# Substitutions in an antibody Fv against an antibiotic biosynthesis monooxygenase family protein

The surface this antibody covers is a patch of helices, loops and a short stretch of strand on an antibiotic biosynthesis monooxygenase family protein from Gammaproteobacteria. It mixes hydrophobic, polar and charged side chains.

Target sequence: MSNVIEIVQFQTKKGVQSTDFIRAAEPIGSWVMAQPGFLYRSLSQDEQGVWRDVVYWNSMDDAKKASEAFMREHGQSDFMTMIETSSVEMNHSCVVQSQMAECN

Starting Fv: VH: QVQLQQSGAELVRPGTSVKMSCKAAGYSFTNYQMGWIKQRPGHGLEWIGDIYPSYGSTNYNEKFKVKATLTADTSSVTAYMQLSSLTSEDSAIYYCTRYYELRIQYWGQGTLVTVSA VL: DIVMTQSPSSLAMSVGQKVTLSCKSSQSLYNYFFGMDFLAWYQQKPGQSPKMLVYFASKRASGVPDRFIGSGSGTDFTLTISSVQAEDLADYFCQQYYKSPETFGAGTKLELK

The two are predicted to dock like this:
């Protein structure tokens, strides 16, 4: 079984401030850390305002189960309602190499 | 029981402003987006915008961005919409709506606005 | 903006007949991340506010009778009323909530004949 990267790219709704969205994302971060197979997550925004939510999962099955649980448990979350739905793109990649910096 | 109680009908002159209210009950006001919809005979239903009461963040249909101002008062559990520079095209029924899981789940009873010279 | 086109504009039916209402969007409402089409159907009786019947194209809202069946995907959607009741006489609207601004179809008026 290979580890899987889930990459979700999206924009927020026009009136949503980045600071409000980051605050809304905090409960999602806590939730995803508790999901079976969770390895690592980063949420970033580029200079064009596009968000990327990148999650490493132990397996594709874990990624799929977490996605189903997310919609069920967080479909009404501030995080979810601030996202412009039509902008959402997702893909998965199998991890073939990975390196991590040492903790200081 | 979710309830959205809107303010009464308004008869107003062109060029003035009107502010209508939507009082919420039966749920946690700050946990749900509140939207506003315009309905005119022959023009159907138009989305004006929504507001996120906990943050005060608003999203507007570009068509209404200058016309409408959305606010919320968490202490009175009430959402407001102000329409400015009224014309006869603003005569309509205006609904407040409460969202759930990205969709409109509840509608207020509507506020009729009549703009008359 | 996504244009929503409904047909027919009106329809006269007898109690007990099957009714099929059409709604087409100018672009796909399907999102593969959510696995859903962001399409809703509403009923509006004279003098009343709209009431949601169906969301995500095919899911019936709480308290809506089994005779209301949403189907379709992508750009083509239908609302079927399997056996029309007298209380079903109303205007029916489809709505996309996929892309801002949310937009509605012009509606179909269902009349008893």

H: and L: mark the binder's heavy and light chains, and unprefixed residues belong to the target. Numbering is sequential along each chain. All structures and binding outcomes here are computed, not measured. Each variant is compared with its parent, the best design so far.

## L:N31F

L:N31 lies in CDR-L1, and its contacts are unknown because the starting Fv cannot be placed reliably on the target. With L:N31F, predicted binding improves, and this variant becomes the parent. The phenylalanine rests against M80, T85 and V88, a largely nonpolar patch that probably suits a ring better than an amide.

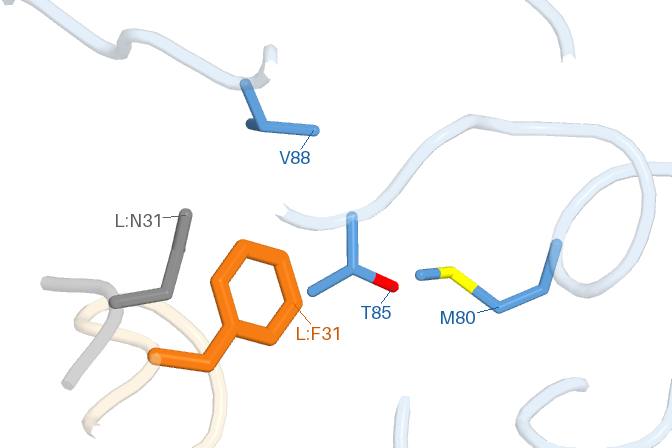
L:N31F is shown with the old side chain in gray, the new one in orange, and target residues M80, T85 and V88 in blue. Throughout, dashed lines are the polar contacts of just the one model drawn; the text goes by what most predictions agree on, which may be fewer bonds.

## L:D37N

L:D37, also in CDR-L1, makes no lasting contact with the target. Versus the parent, L:D37N is predicted to bind about equally well, and it is not kept. Asparagine finds no partner either, suggesting that this charge matters little.

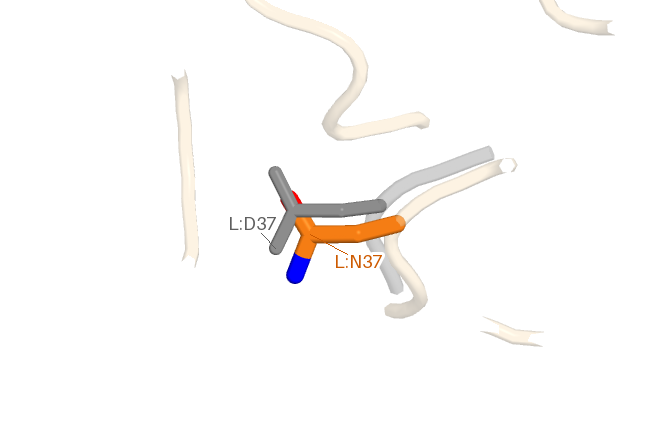
L:D37N is shown with no target residue close enough to draw.

## L:F34W/L:S100T

L:F34 in CDR-L1 touches M71 and M80, while L:S100 in CDR-L3 hydrogen-bonds to E84 through backbone and side chain. Once L:F34W/L:S100T is introduced, the Fv is predicted to become a far tighter binder, and both substitutions are carried forward.

Both new residues preserve those contacts. Tryptophan also reaches G75, threonine packs against K13 and E84, and H:N31 and H:Y32 engage Q76. The larger side chains plausibly fill the interface better, though their contributions cannot be separated here.

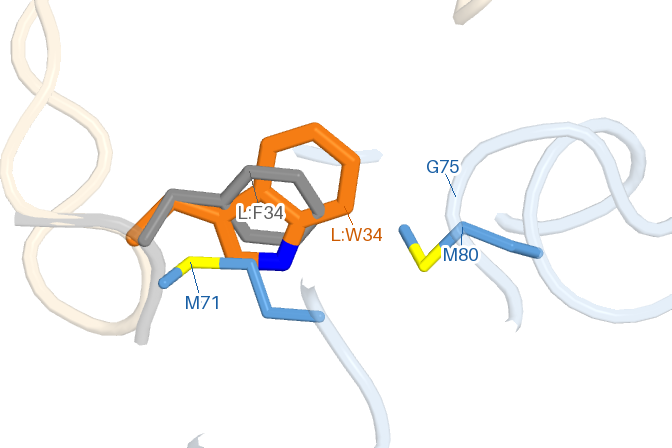
L:F34W is shown beside M71, G75 and M80.

## H:N31S/H:R103F

H:N31 in CDR-H1 hydrogen-bonds to Q76 through its backbone, while H:R103 in CDR-H3 has no consistent target partner. H:N31S/H:R103F is expected to leave the Fv binding less tightly, so the parent stays.

Neither new residue holds a contact. H:Q33 gains a hydrogen bond to T81 and H:Y52 meets D78, but the loss of backbone bonds from H:N31 and H:E101 to Q76 may outweigh these gains.

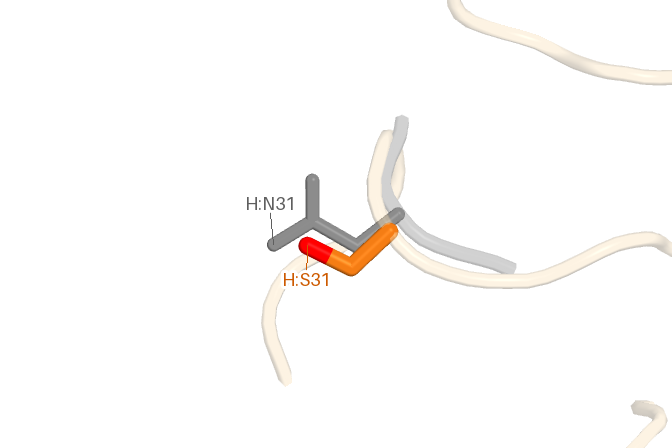
H:N31S is shown with no target residue in drawing range.

## H:N59L/H:L102R

H:N59 in CDR-H2 touches K13 and hydrogen-bonds to the G15 backbone, and H:L102 in CDR-H3 lies against T81. For H:N59L/H:L102R, predicted binding is much lower, and the pair is dropped.

No reliable complex emerges. Leucine cannot make the amide's hydrogen bond, and arginine may bring positive charge near K13, so either could be responsible.

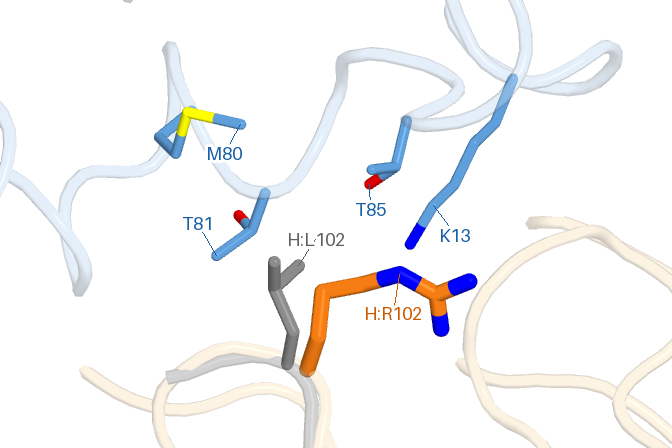
H:L102R is laid onto the parent's pose beside K13, M80, T81 and T85.

## H:S54D

H:S54 in CDR-H2 only grazes D78. Versus the parent, H:S54D is predicted to bind far worse and is discarded. The Fv can no longer be placed with confidence, plausibly because the new carboxylate repels D78.

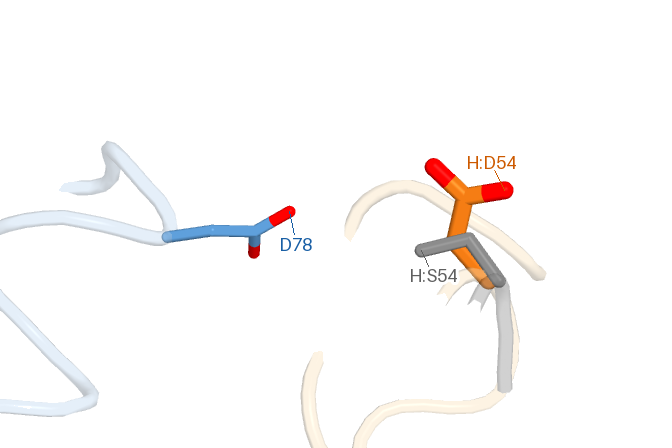
H:S54D is laid onto the parent's pose beside D78.

## H:R103F/L:W34F

H:R103 lacks a stable contact, whereas L:W34 covers M71, G75 and M80. Once H:R103F/L:W34F is introduced, the Fv is modelled as a much weaker binder, and the parent stands.

H:F103 finds no partner, and L:F34 touches the same residues as tryptophan. However, H:N31 and H:E101 lose their backbone bonds to Q76, and H:Y52 stops packing against T81. The pair may shift how the whole Fv sits.

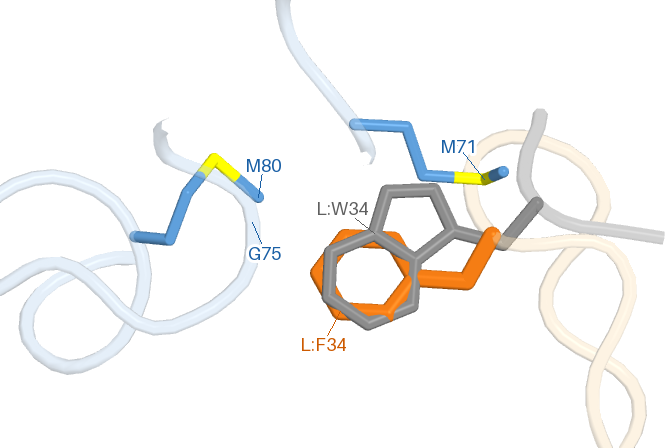
L:W34F is shown beside M71, G75 and M80.

## H:Y100R

H:Y100 in CDR-H3 rests against Q76. H:Y100R is predicted to leave the Fv binding less tightly and is not kept. Arginine only brushes Q76, suggesting that a flat ring supports this glutamine better than a flexible, charged chain.

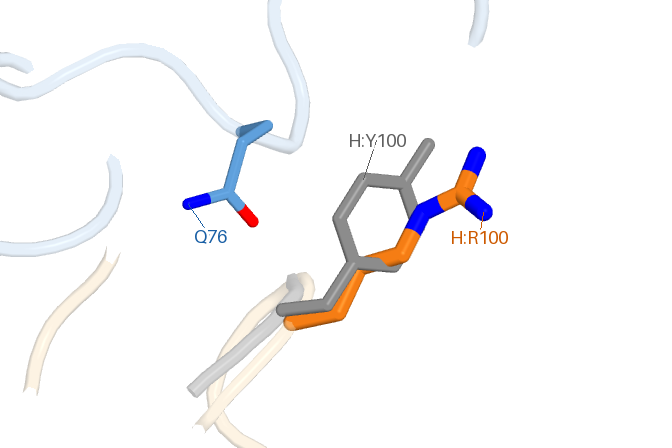
H:Y100R is shown beside Q76.

## H:Y32V/L:T100G

H:Y32 in CDR-H1 touches Q76, while L:T100 packs against K13 and E84 and hydrogen-bonds to the latter. For H:Y32V/L:T100G, computed binding is far lower, and the parent is retained.

The variant has no dependable pose. Glycine removes the hydroxyl that holds E84 and may loosen the loop, although valine could also contribute.

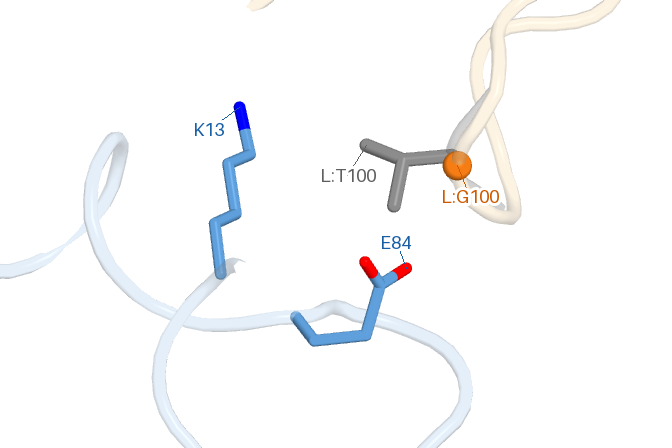
L:T100G is shown beside K13 and E84.

## H:Y100S/L:Y98F

H:Y100 contacts Q76, and L:Y98 in CDR-L3 lies against T85 and S86, sharing a backbone hydrogen bond with S86. With H:Y100S/L:Y98F, predicted binding weakens, and neither is kept.

L:F98 preserves the tyrosine's contacts. H:S100 hydrogen-bonds to Q76 and H:L102 reaches M80, but H:N31 loses its backbone bond to Q76. Given the H:Y100R result, the missing heavy-chain ring is the likelier cause.

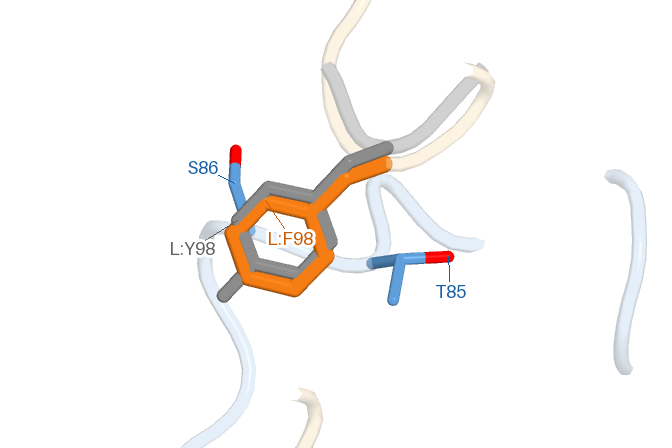
L:Y98F is shown beside T85 and S86.

## L:F31N/L:T100K

L:F31 sits against T85 and V88, and L:T100 engages K13 and E84. Versus the parent, L:F31N/L:T100K is expected to bind far worse and is set aside.

No convincing pose remains. The reversion removes a ring that helped on its own. Lysine might pair with E84, but it lacks threonine's hydroxyl and could be repelled by K13.

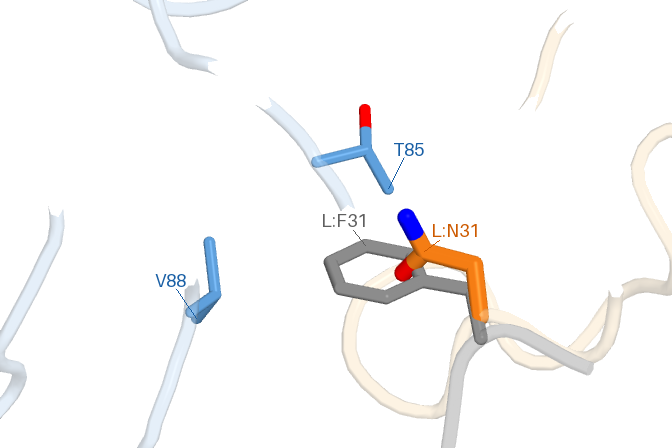
L:F31N is laid onto the parent's pose beside T85 and V88.

## H:R103F

H:R103, still without a consistent target contact, now changes alone. Once H:R103F is introduced, the Fv is predicted to become a weaker binder, so the parent stays.

Phenylalanine makes no lasting contact either, leaving the loss unexplained. The larger drop with H:R103F/L:W34F does imply that L:W34 contributes in its own right.

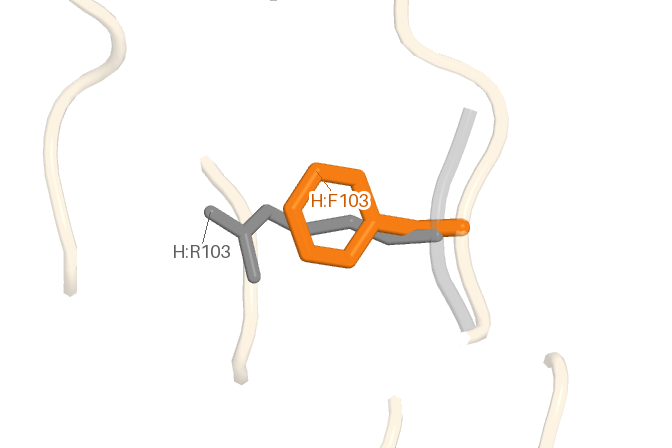
H:R103F is shown with no target residue near enough to draw.

## H:Y32S/L:F33Y

H:Y32 touches Q76, and L:F33 in CDR-L1 lies along V88, E89 and M90. H:Y32S/L:F33Y is expected to leave the Fv binding more tightly, and this variant becomes the parent.

Serine hydrogen-bonds to D78 through backbone and side chain. Tyrosine keeps the ring contacts and adds a hydrogen bond to the M90 backbone. Either new polar interaction could explain the gain.

The heavy chain also appears to resettle. H:Y52 meets D78, H:S57 bonds to the Q17 backbone and H:L102 reaches M80, while H:N31 and H:E101 lose their backbone bonds to Q76.

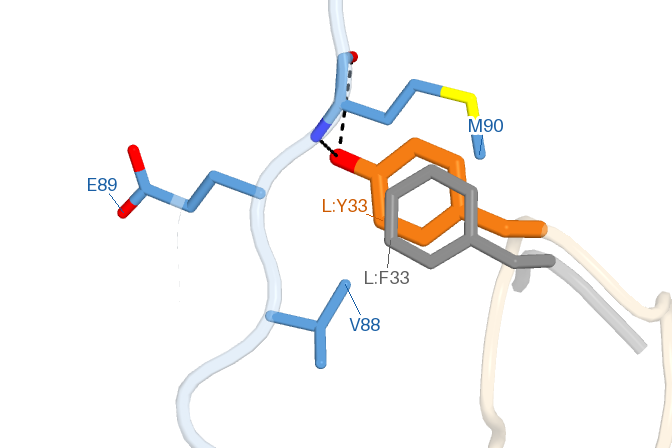
L:F33Y is shown beside V88, E89 and M90.

## H:Y99P

H:Y99 in CDR-H3 has no persistent target contact. For H:Y99P, predicted binding is higher, and proline is carried forward.

The contacts do not explain this: proline gains none, H:N59 loses its bond to G15, and H:E101 stops packing against Q76. Proline may restrict the loop to a useful shape.

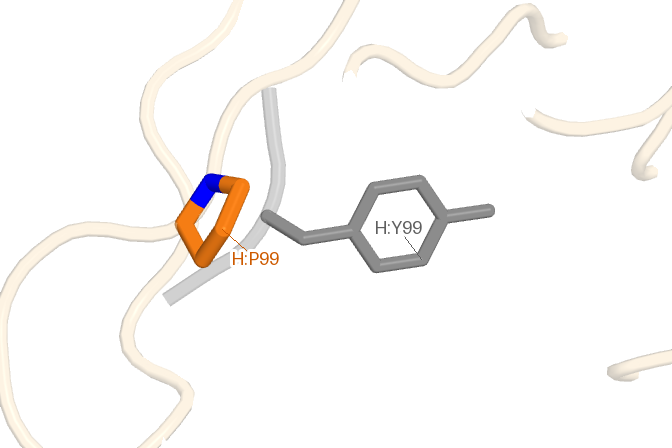
H:Y99P is shown with no target residue in drawing range.

## H:N31S/H:R103F

In the current parent, H:N31 touches Q76 and hydrogen-bonds to its backbone. H:R103 now lies against T81, near the similarly charged K13. With H:N31S/H:R103F, predicted binding improves, and both substitutions are kept.

H:S31 hydrogen-bonds to D78. H:F103 packs against G75 and Q76 and bonds to Q76 through its backbone, and H:P99 also meets Q76. This same pair lowers predicted binding in the earlier parent. The intervening substitutions probably reposition CDR-H3, so that phenylalanine now finds a surface and removes a repulsion.

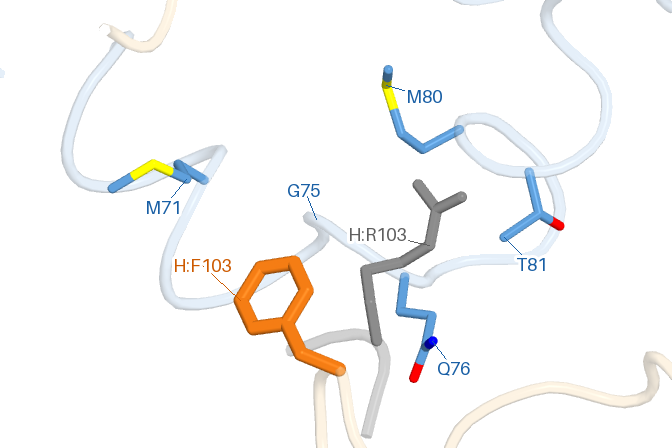
H:R103F is shown beside M71, G75, Q76, M80 and T81.

## H:Q33L/H:T58A

H:Q33 in CDR-H1 lightly contacts K13, D78 and T81, and H:T58 in CDR-H2 skims K14, G15 and V16. Versus the parent, H:Q33L/H:T58A is predicted to bind worse and is dropped.

Leucine packs against T81 and alanine grazes G15, but H:S31 and H:S32 lose their hydrogen bonds to D78. The added packing apparently does not repay that loss.

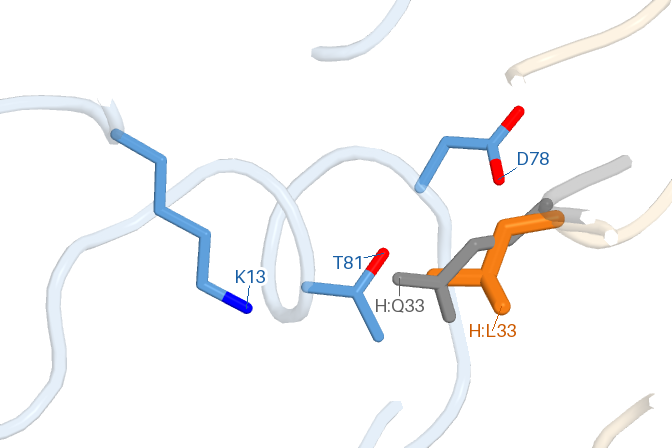
H:Q33L is shown beside K13, D78 and T81.

## The design with H:N31S/H:Y32S/H:Y99P/H:R103F and L:N31F/L:F33Y/L:F34W/L:S100T

The best design overall carries these eight substitutions. Its interface is modelled with confidence, and it is predicted to bind far better than the starting Fv.

Final Fv: VH: QVQLQQSGAELVRPGTSVKMSCKAAGYSFTSSQMGWIKQRPGHGLEWIGDIYPSYGSTNYNEKFKVKATLTADTSSVTAYMQLSSLTSEDSAIYYCTRPYELFIQYWGQGTLVTVSA VL: DIVMTQSPSSLAMSVGQKVTLSCKSSQSLYFYYWGMDFLAWYQQKPGQSPKMLVYFASKRASGVPDRFIGSGSGTDFTLTISSVQAEDLADYFCQQYYKTPETFGAGTKLELK

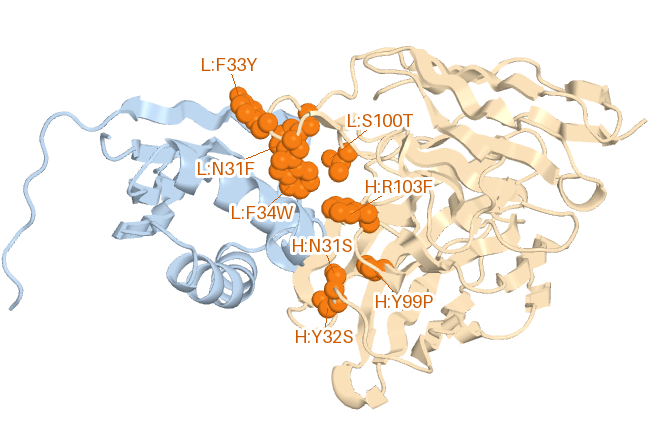
The final complex shows the target in pale blue and the binder in pale orange, with side chains that differ from the start as orange spheres.

## What this target wants from a binder

The predictions favor aromatic CDR-L1 side chains on the target's nonpolar surface: L:F31 on T85 and V88, L:Y33 along V88 to M90, and L:W34 on F70, M71, G75 and M80. In CDR-L3, L:Y98 covers T85 and S86, and a small hydroxyl-bearing residue, L:T100, suits E84.

In the heavy chain, they favor neutral hydrogen-bond donors facing acidic residues, with H:S31 and H:S32 at D78 and H:S57 at D20. H:Y52 and H:Y55 add aromatic packing on the neighboring helices. CDR-H3 does best with H:P99 and H:Y100, while H:F103 is favored only alongside the other late substitutions.

The predictions disfavor negative charge beside D78, smaller side chains in place of L:F31 or L:W34, and trading the D78 hydrogen bonds for nonpolar packing. Positive charge near K13 also looks best avoided, though that inference rests on paired substitutions.